Engineer: A phenylalanine on a strand is the only aromatic residue at this site, amid helix, loop and strand surfaces of a DNA-binding protein from Bacteroidota. The target sequence is MDMQGRTLVLIPGEELAALKGTLEKVLVEIKNLQSAKQSASGKGNFITAKEFMAAVRIGRTKFDQLVAGNKIQTIKKLRKIYVPVTEVNRYFSDPNIL

The starting nanobody, numbered sequentially along its chain, is QVQLVESGGGLVQAGGSLRLSCAASGFTVSDYDMRWYRQAPGKEREWVAAIFSDGGSTYYADSVKGRFTISRDNAKNTVYLQMNSLKPEDTAVYYCNVNLLDSSGRLVQYWGQGTQVTVSA

Analyst: All structures and binding effects here are computed, and none is measured. Substitutions are in the nanobody, and the residues they contact are the target's. Each mutant is compared with the template, the best design so far.

Engineer: What about asparagine in place of Arg35 in CDR1, with glycine in place of Phe52 in CDR2?

Analyst: The starting design has no reliable pose, so neither has known partners. The pair is a predicted loss. The mutant's placement is also uncertain, leaving no contacts to explain it.

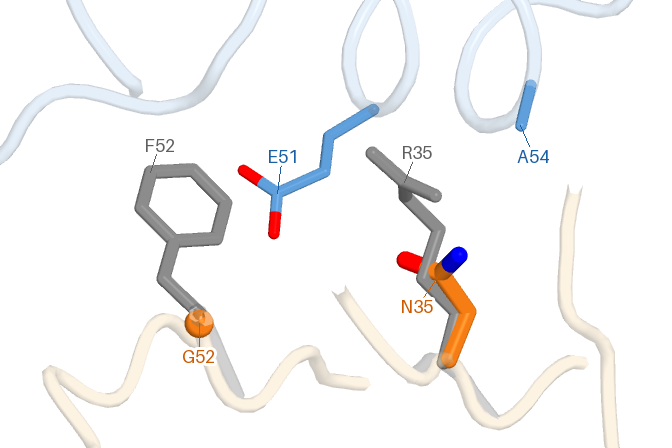
Asparagine at 35 and glycine at 52 near target Glu51 and Ala54, with the old binder laid onto the new pose, old side chains gray, new ones orange and target residues blue. In every panel, a dashed line is a polar contact in that particular model; only those that persist from model to model count as bonds in the text.

Engineer: And asparagine in place of Asp33, with phenylalanine in place of both Tyr59 and Leu107?

Analyst: Again, the old contacts are unknown. Computed binding goes up, and this becomes the template. A credible pose appears: Asn33 hydrogen-bonds to target Thr74, Phe59 rests on Asp64 and Ala68, and Phe107 in CDR3 covers Gln73, Thr74 and Pro84. The rings plausibly bury surface on both helix and loop, though the three substitutions share the credit.

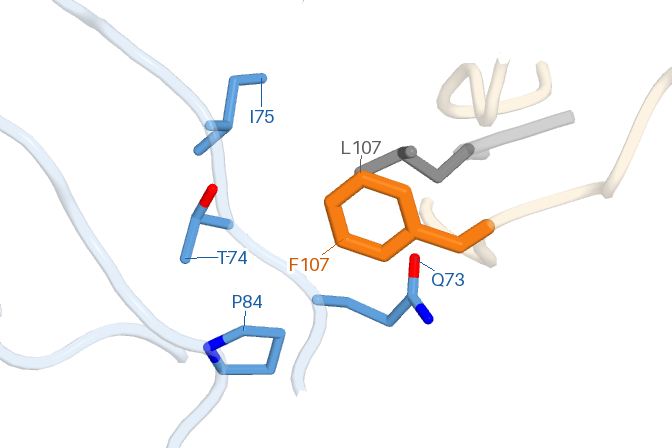
Phenylalanine in place of Leu107, with target Gln73, Thr74, Ile75 and Pro84.

Engineer: What does glutamate in place of Ser53 do?

Analyst: The serine has a backbone hydrogen bond with target Lys76. The mutant is inferior by the score, and its pose becomes uncertain. A nearby lysine is apparently not enough to favor an acid in this template.

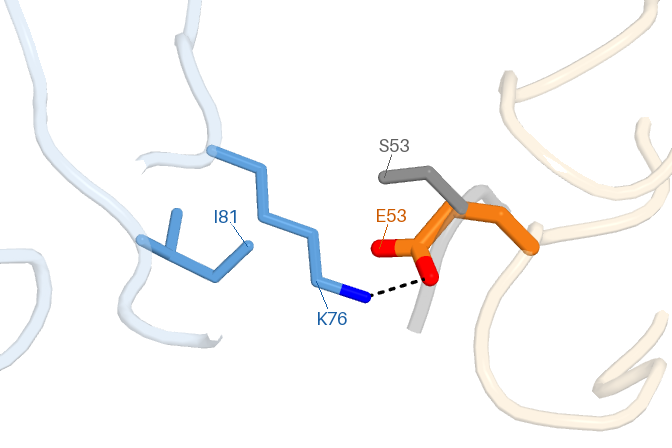
Glutamate in place of Ser53, with target Lys76 and Ile81.

Engineer: Suppose we have glycine in place of Phe52 and glutamine in place of Leu101.

Analyst: Phe52 lies against the target helix at Asp64, Val67 and Ala68, and Leu101 against Ile75. This is a large predicted loss, with no dependable pose. Removing hydrophobic bulk at two spots is a likely cause.

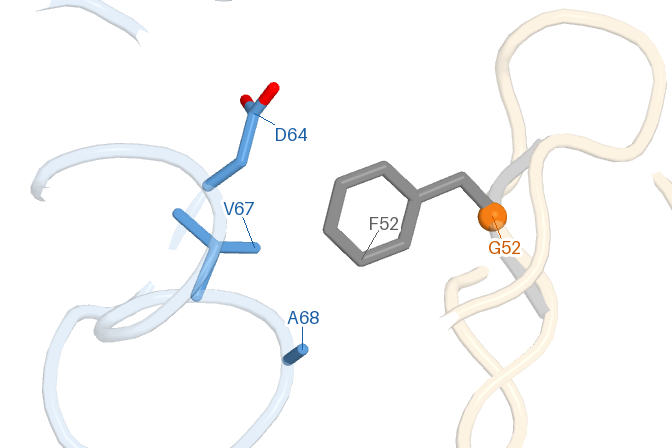
Glycine in place of Phe52, laid onto the template's pose, with target Asp64, Val67 and Ala68.

Engineer: How about threonine in place of Arg35, tyrosine in place of Phe52 and serine in place of Asn97?

Analyst: Arg35 hydrogen-bonds to the backbone of target Val67 and Ala68. It and Asn97 both bond to Asn70, while Phe52 sits on the helix. Computed binding goes down sharply, and the pose is unresolved. The shorter side chains may fall short of their partners, but the tyrosine could also contribute.

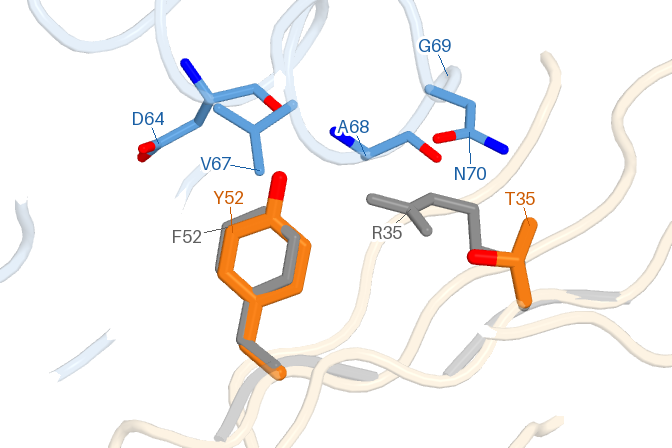
Tyrosine at 52 and threonine at 35, laid onto the template's pose, with target Asp64 and Val67 through Asn70.

Engineer: And leucine in place of Phe52, by itself?

Analyst: That exchanges the ring lying on Asp64, Val67 and Ala68. It is predicted to boost binding greatly and is carried forward. Leucine settles on Val67 and Ala68, and I infer that a compact aliphatic group fits these small hydrophobic residues better. The predicted gain comes even though binder Tyr37 and Asn97 lose hydrogen bonds to Gly69 and Asn70, respectively, and binder Asp54 approaches the like-charged Asp64.

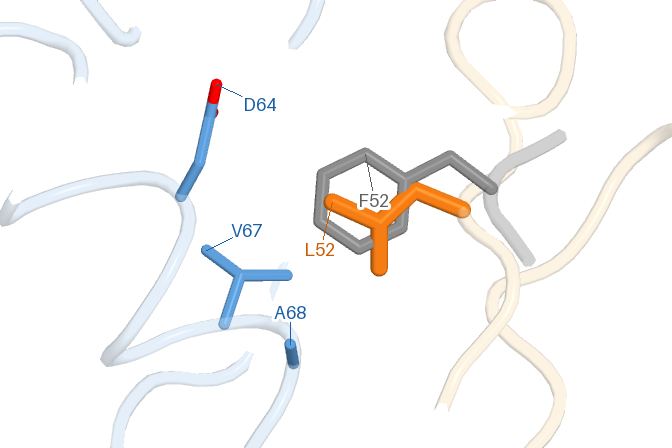
Leucine in place of Phe52, with target Asp64, Val67 and Ala68.

Engineer: What of histidine in place of Tyr32, together with glutamate in place of Ser53?

Analyst: Tyr32 has no consistent partner, and Ser53 has its backbone bond with Lys76. The mutant is superior by the score and becomes the template. Glu53 keeps that bond, adds one to Thr74 and lies along Ile75, Lys76 and Ile81. His32 finds no steady partner, and binder Arg35 loses its bond to Asn70. Since glutamate fared worse earlier, its fit probably depends on Leu52, His32 or both.

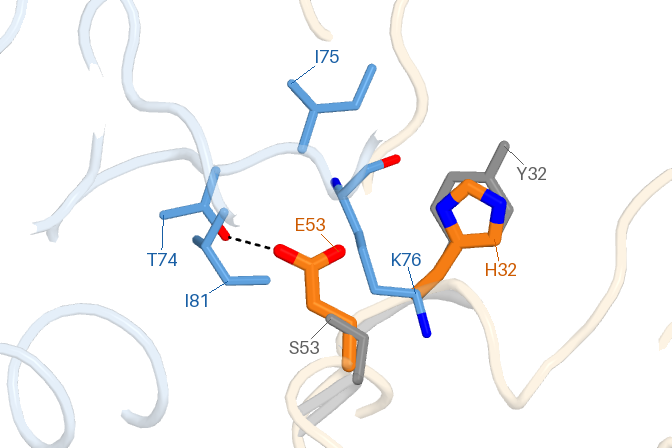
Glutamate at 53 and histidine at 32, with target Thr74, Ile75, Lys76 and Ile81.

Engineer: How does glutamine in place of Asn33 fare?

Analyst: Asn33 hydrogen-bonds to target Thr74. The substitution is predicted to impair binding severely, and no trustworthy pose remains. The amide is the same, so the extra methylene presumably misplaces it or crowds the interface.

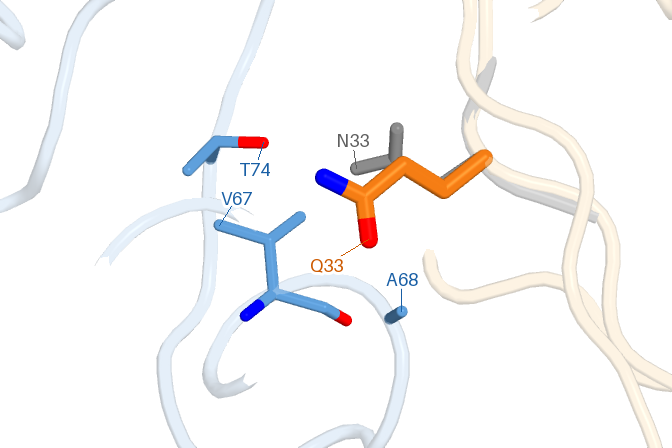
Glutamine in place of Asn33, laid onto the template's pose, with target Val67, Ala68 and Thr74.

Engineer: Consider tryptophan in place of Arg35 and histidine in place of Leu52.

Analyst: Arg35 bonds to the Val67 and Ala68 backbone and leans on Asn70, while Leu52 now touches Asp64, Val67 and Ala68. Computed binding goes down. Yet both new residues keep those contacts, His52 adds a bond to the Ala68 backbone, and binder Asn97 regains Asn70. The contacts don't explain the result, though burying a polar ring may be costly.

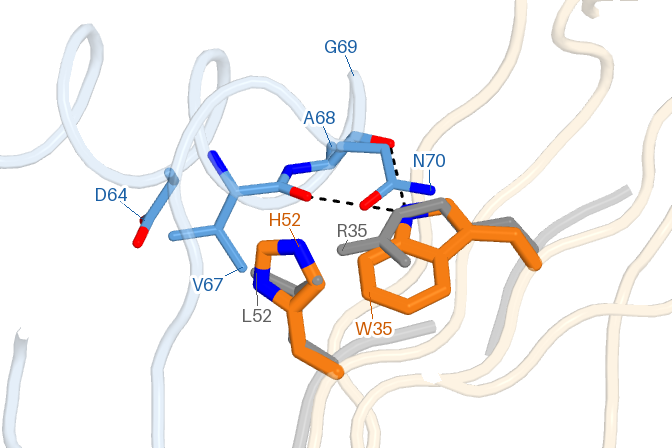
Histidine at 52 and tryptophan at 35, with target Asp64 and Val67 through Asn70.

Engineer: What happens with lysine in place of Leu52, threonine in place of Asn99 and leucine in place of Phe107?

Analyst: Leu52 covers the helix, Asn99 hydrogen-bonds to target Asn70 and Gln73, and Phe107 lies over Gln73, Thr74 and Pro84. The predicted loss is large, and the binder has no settled placement. A charge on the hydrophobic patch, a missing amide and a missing ring could each matter.

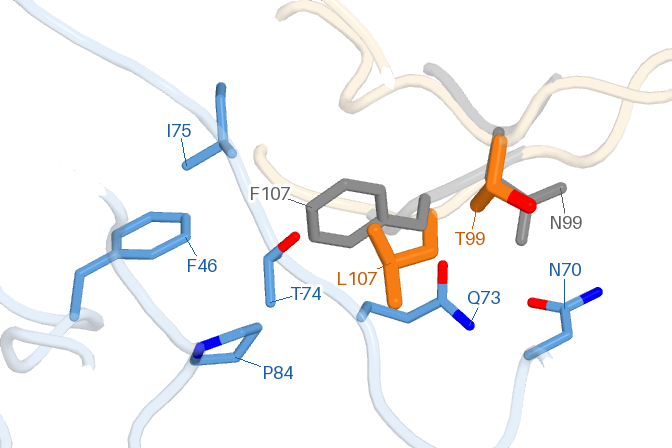
Leucine at 107 and threonine at 99, laid onto the template's pose, with target Asn70, Gln73, Thr74 and Pro84.

Engineer: And arginine in place of Phe59?

Analyst: The ring rests on target Asp64, Gln65 and Ala68. Computed binding is essentially unchanged, so the template stays. Arginine lies on Asp64 and Ala68 and forms a salt bridge with Asp64, which perhaps just offsets the lost ring packing.

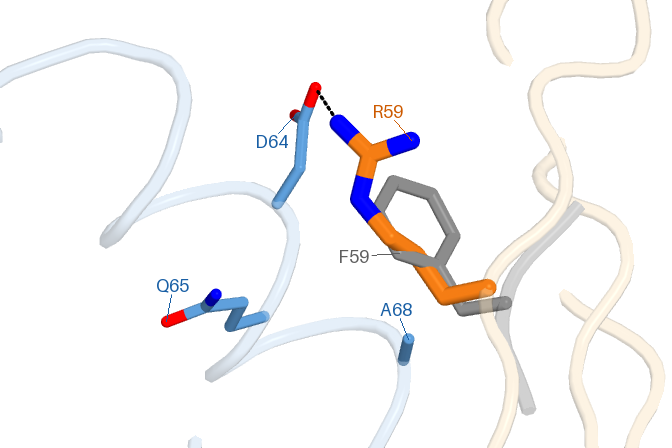
Arginine in place of Phe59, with target Asp64, Gln65 and Ala68.

Engineer: What about glutamine in place of Asn99, tryptophan in place of Leu101 and tyrosine in place of Phe107?

Analyst: Asn99 and Phe107 hold the target loop, and Leu101 meets Ile75 and Phe46, the site's lone aromatic. The combination is predicted to diminish binding greatly, with no reliable pose. All three side chains grow, so CDR3 may no longer fit.

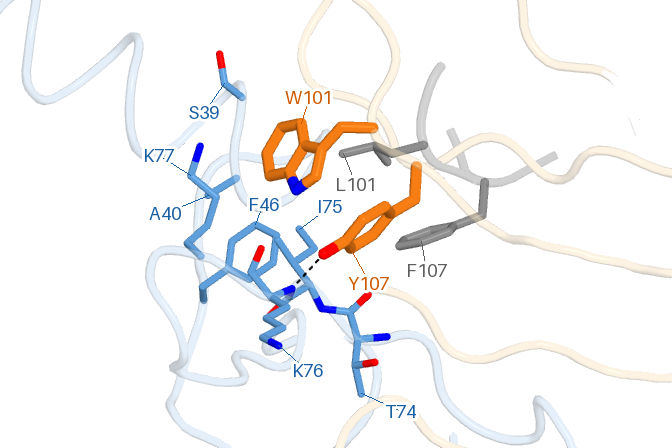
Tyrosine at 107 and tryptophan at 101, with target residues including Phe46, Thr74, Ile75 and Lys76.

Engineer: How about serine in place of Arg35 and lysine in place of Gln109?

Analyst: Arg35 bonds to the helix backbone, whereas Gln109 only grazes target Asn70. The mutant is far inferior by the score, and its pose is doubtful. Serine probably cannot reach that backbone as arginine and tryptophan do, although the lysine's effect is not separated.

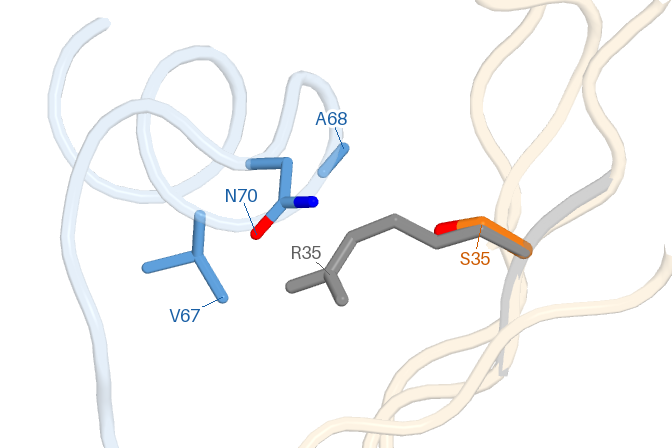
Serine in place of Arg35, laid onto the template's pose, with target Val67, Ala68 and Asn70.

Engineer: Take threonine in place of Ser30, glycine in place of Ala50 and valine in place of Phe59.

Analyst: Ser30 brushes target Lys76, Ala50 sits against Ala68, and Phe59 spans Asp64, Gln65 and Ala68. Computed binding drops steeply. Thr30 and Val59 keep the same partners, but Gly50 scarcely reaches Ala68, and binder Leu101 loses Phe46. Smaller side chains likely leave the helix loosely covered.

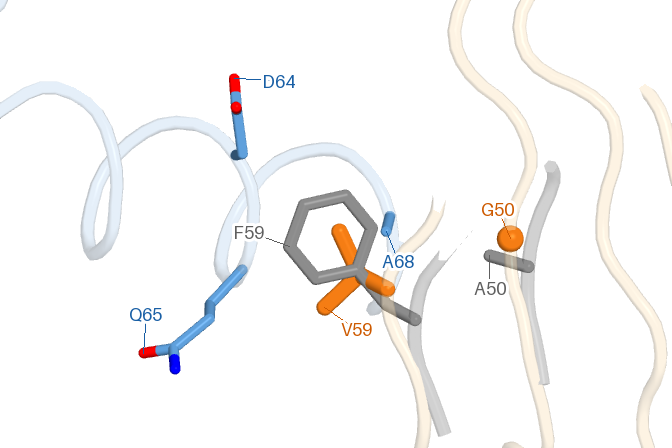
Valine at 59 and glycine at 50, with target Asp64, Gln65 and Ala68.

Engineer: And valine in place of Asn33, alanine in place of Asp54 and arginine in place of Leu101?

Analyst: Asn33 bonds to target Thr74, Asp54 sits near the like-charged Asp64, and Leu101 touches Phe46 and Ile75. This is predicted to impair binding. Ala54 removes the charge pairing and meets Ile81, and Arg101 keeps leucine's partners. But Val33 only skims Val67 and Thr74, and binder Glu53 loses its Ile75 contact and backbone bond with Lys76. The missing hydrogen bonds may outweigh any electrostatic relief.

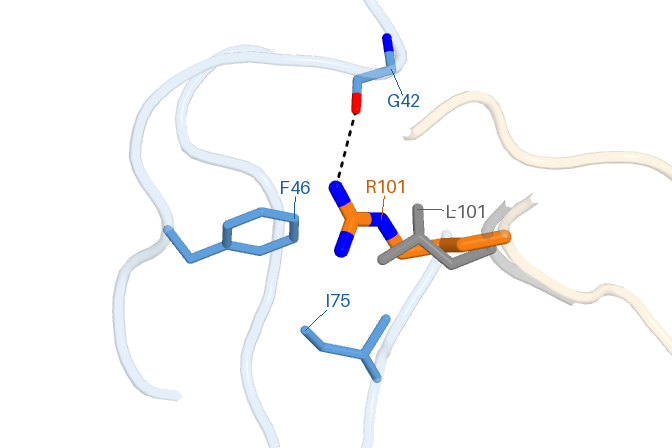
Arginine in place of Leu101, the old binder laid onto the new pose, with target Gly42, Phe46 and Ile75.

Engineer: What does glutamine in place of Glu53 do?

Analyst: Glu53 bonds to target Thr74 and Lys76 and lies along Ile75, Lys76 and Ile81. The two designs are about level by the score, and glutamate stays. Glutamine reproduces those contacts, suggesting the charge is dispensable.

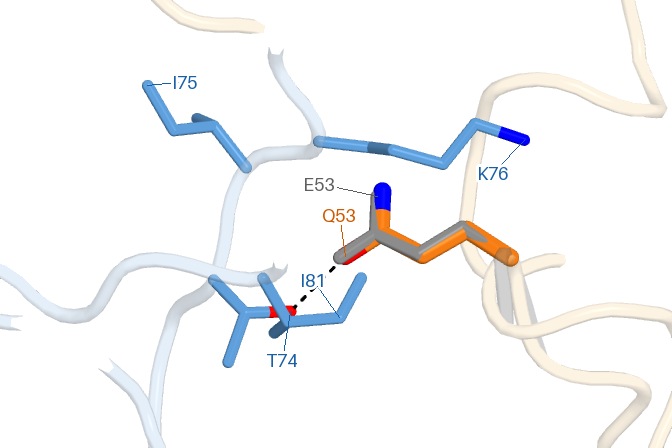
Glutamine in place of Glu53, with target Thr74, Ile75, Lys76 and Ile81.

Engineer: And aspartate in place of Glu53?

Analyst: Starting from those same contacts, computed binding goes down. Aspartate retains only its packing and backbone bond with Lys76. Being a methylene shorter, it apparently cannot reach Thr74 or the isoleucines, so length seems to matter more than charge.

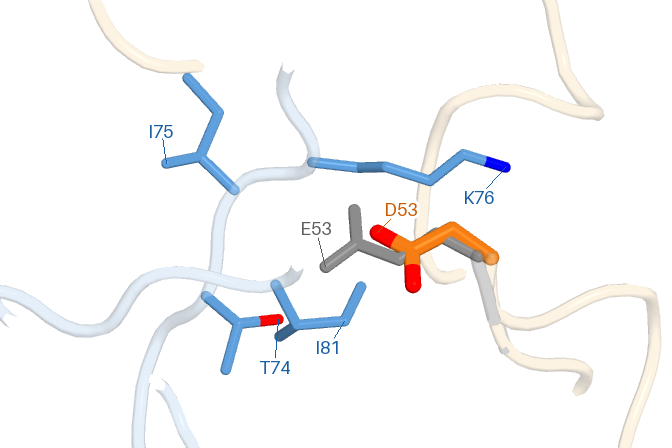
Aspartate in place of Glu53, with target Thr74, Ile75, Lys76 and Ile81.

Engineer: Suppose we have leucine in place of Asn33, glycine in place of Leu52 and aspartate in place of Leu101.

Analyst: Asn33 bonds to Thr74, and the leucines cover the target's helix and its Phe46 and Ile75. A large predicted loss follows, without a credible pose. Plausible costs are the lost bond, a gap over Val67 and an acid facing hydrophobic residues.

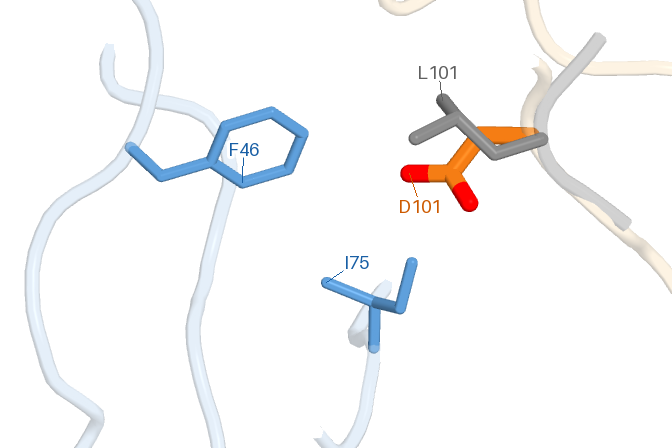
Aspartate in place of Leu101, laid onto the template's pose, with target Phe46 and Ile75.

Engineer: What about glycine in place of Ser30, valine in place of Asn99 and threonine in place of Leu101?

Analyst: Ser30 hardly meets target Lys76, Asn99 bonds to Asn70 and Gln73, and Leu101 rests on Phe46 and Ile75. The mutant is predicted to diminish binding markedly, and its placement is unreliable. Valine's side chain cannot hydrogen-bond and threonine offers less hydrophobic surface, so CDR3 probably loses its hold.

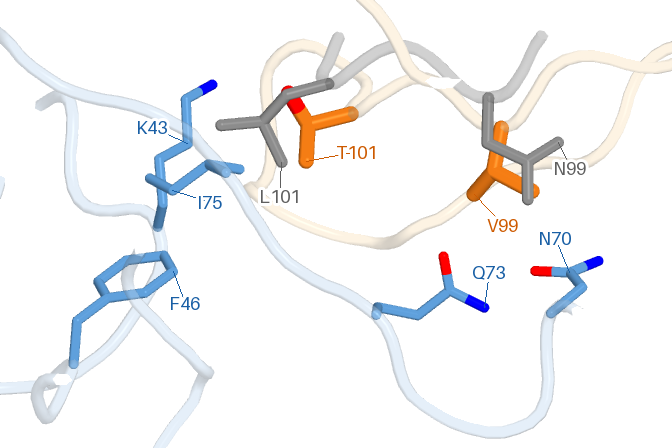
Valine at 99 and threonine at 101, with target Lys43, Phe46, Asn70, Gln73 and Ile75.

Engineer: Which design comes out best overall?

Analyst: The one carrying His32, Asn33, Leu52, Glu53, Phe59 and Phe107. It has a confidently predicted interface and is far superior to the start by the score. Its sequence is QVQLVESGGGLVQAGGSLRLSCAASGFTVSDHNMRWYRQAPGKEREWVAAILEDGGSTFYADSVKGRFTISRDNAKNTVYLQMNSLKPEDTAVYYCNVNLLDSSGRFVQYWGQGTQVTVSA

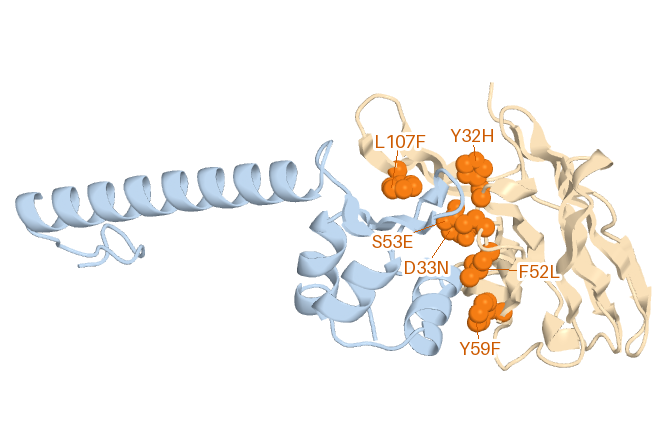
The whole final complex, with the target pale blue, the binder pale orange and side chains that differ from the start as orange spheres.

Engineer: So what does this target want from a binder?

Analyst: The predictions favor close cover of the target helix around Val67 and Ala68. That means leucine at binder position 52, alanine at 50, a long side chain such as Arg35 bonding to the backbone, and phenylalanine or arginine at 59. Framework Trp47 contacts Ala68 and Gly69, and Tyr37 bonds to Asn70.

Along the target's loop and strands, they favor short amides, Asn33 for Thr74 and Asn99 for Asn70 and Gln73. Glutamate or glutamine at 53 reaches Thr74 and the isoleucines, given Leu52 and His32. Leu101 covers Phe46 and Ile75, Phe107 covers Pro84, and binder Asp31 forms a salt bridge with Lys76.

They disfavor lengthening Asn33 or shortening Glu53 to aspartate. With less certainty, because the substitutions come in groups, they also disfavor small residues at 35, glycine or polar residues at 52, replacing Asn99, and polar or oversized residues at 101. An added hydrogen bond or salt bridge does not by itself promise a predicted gain.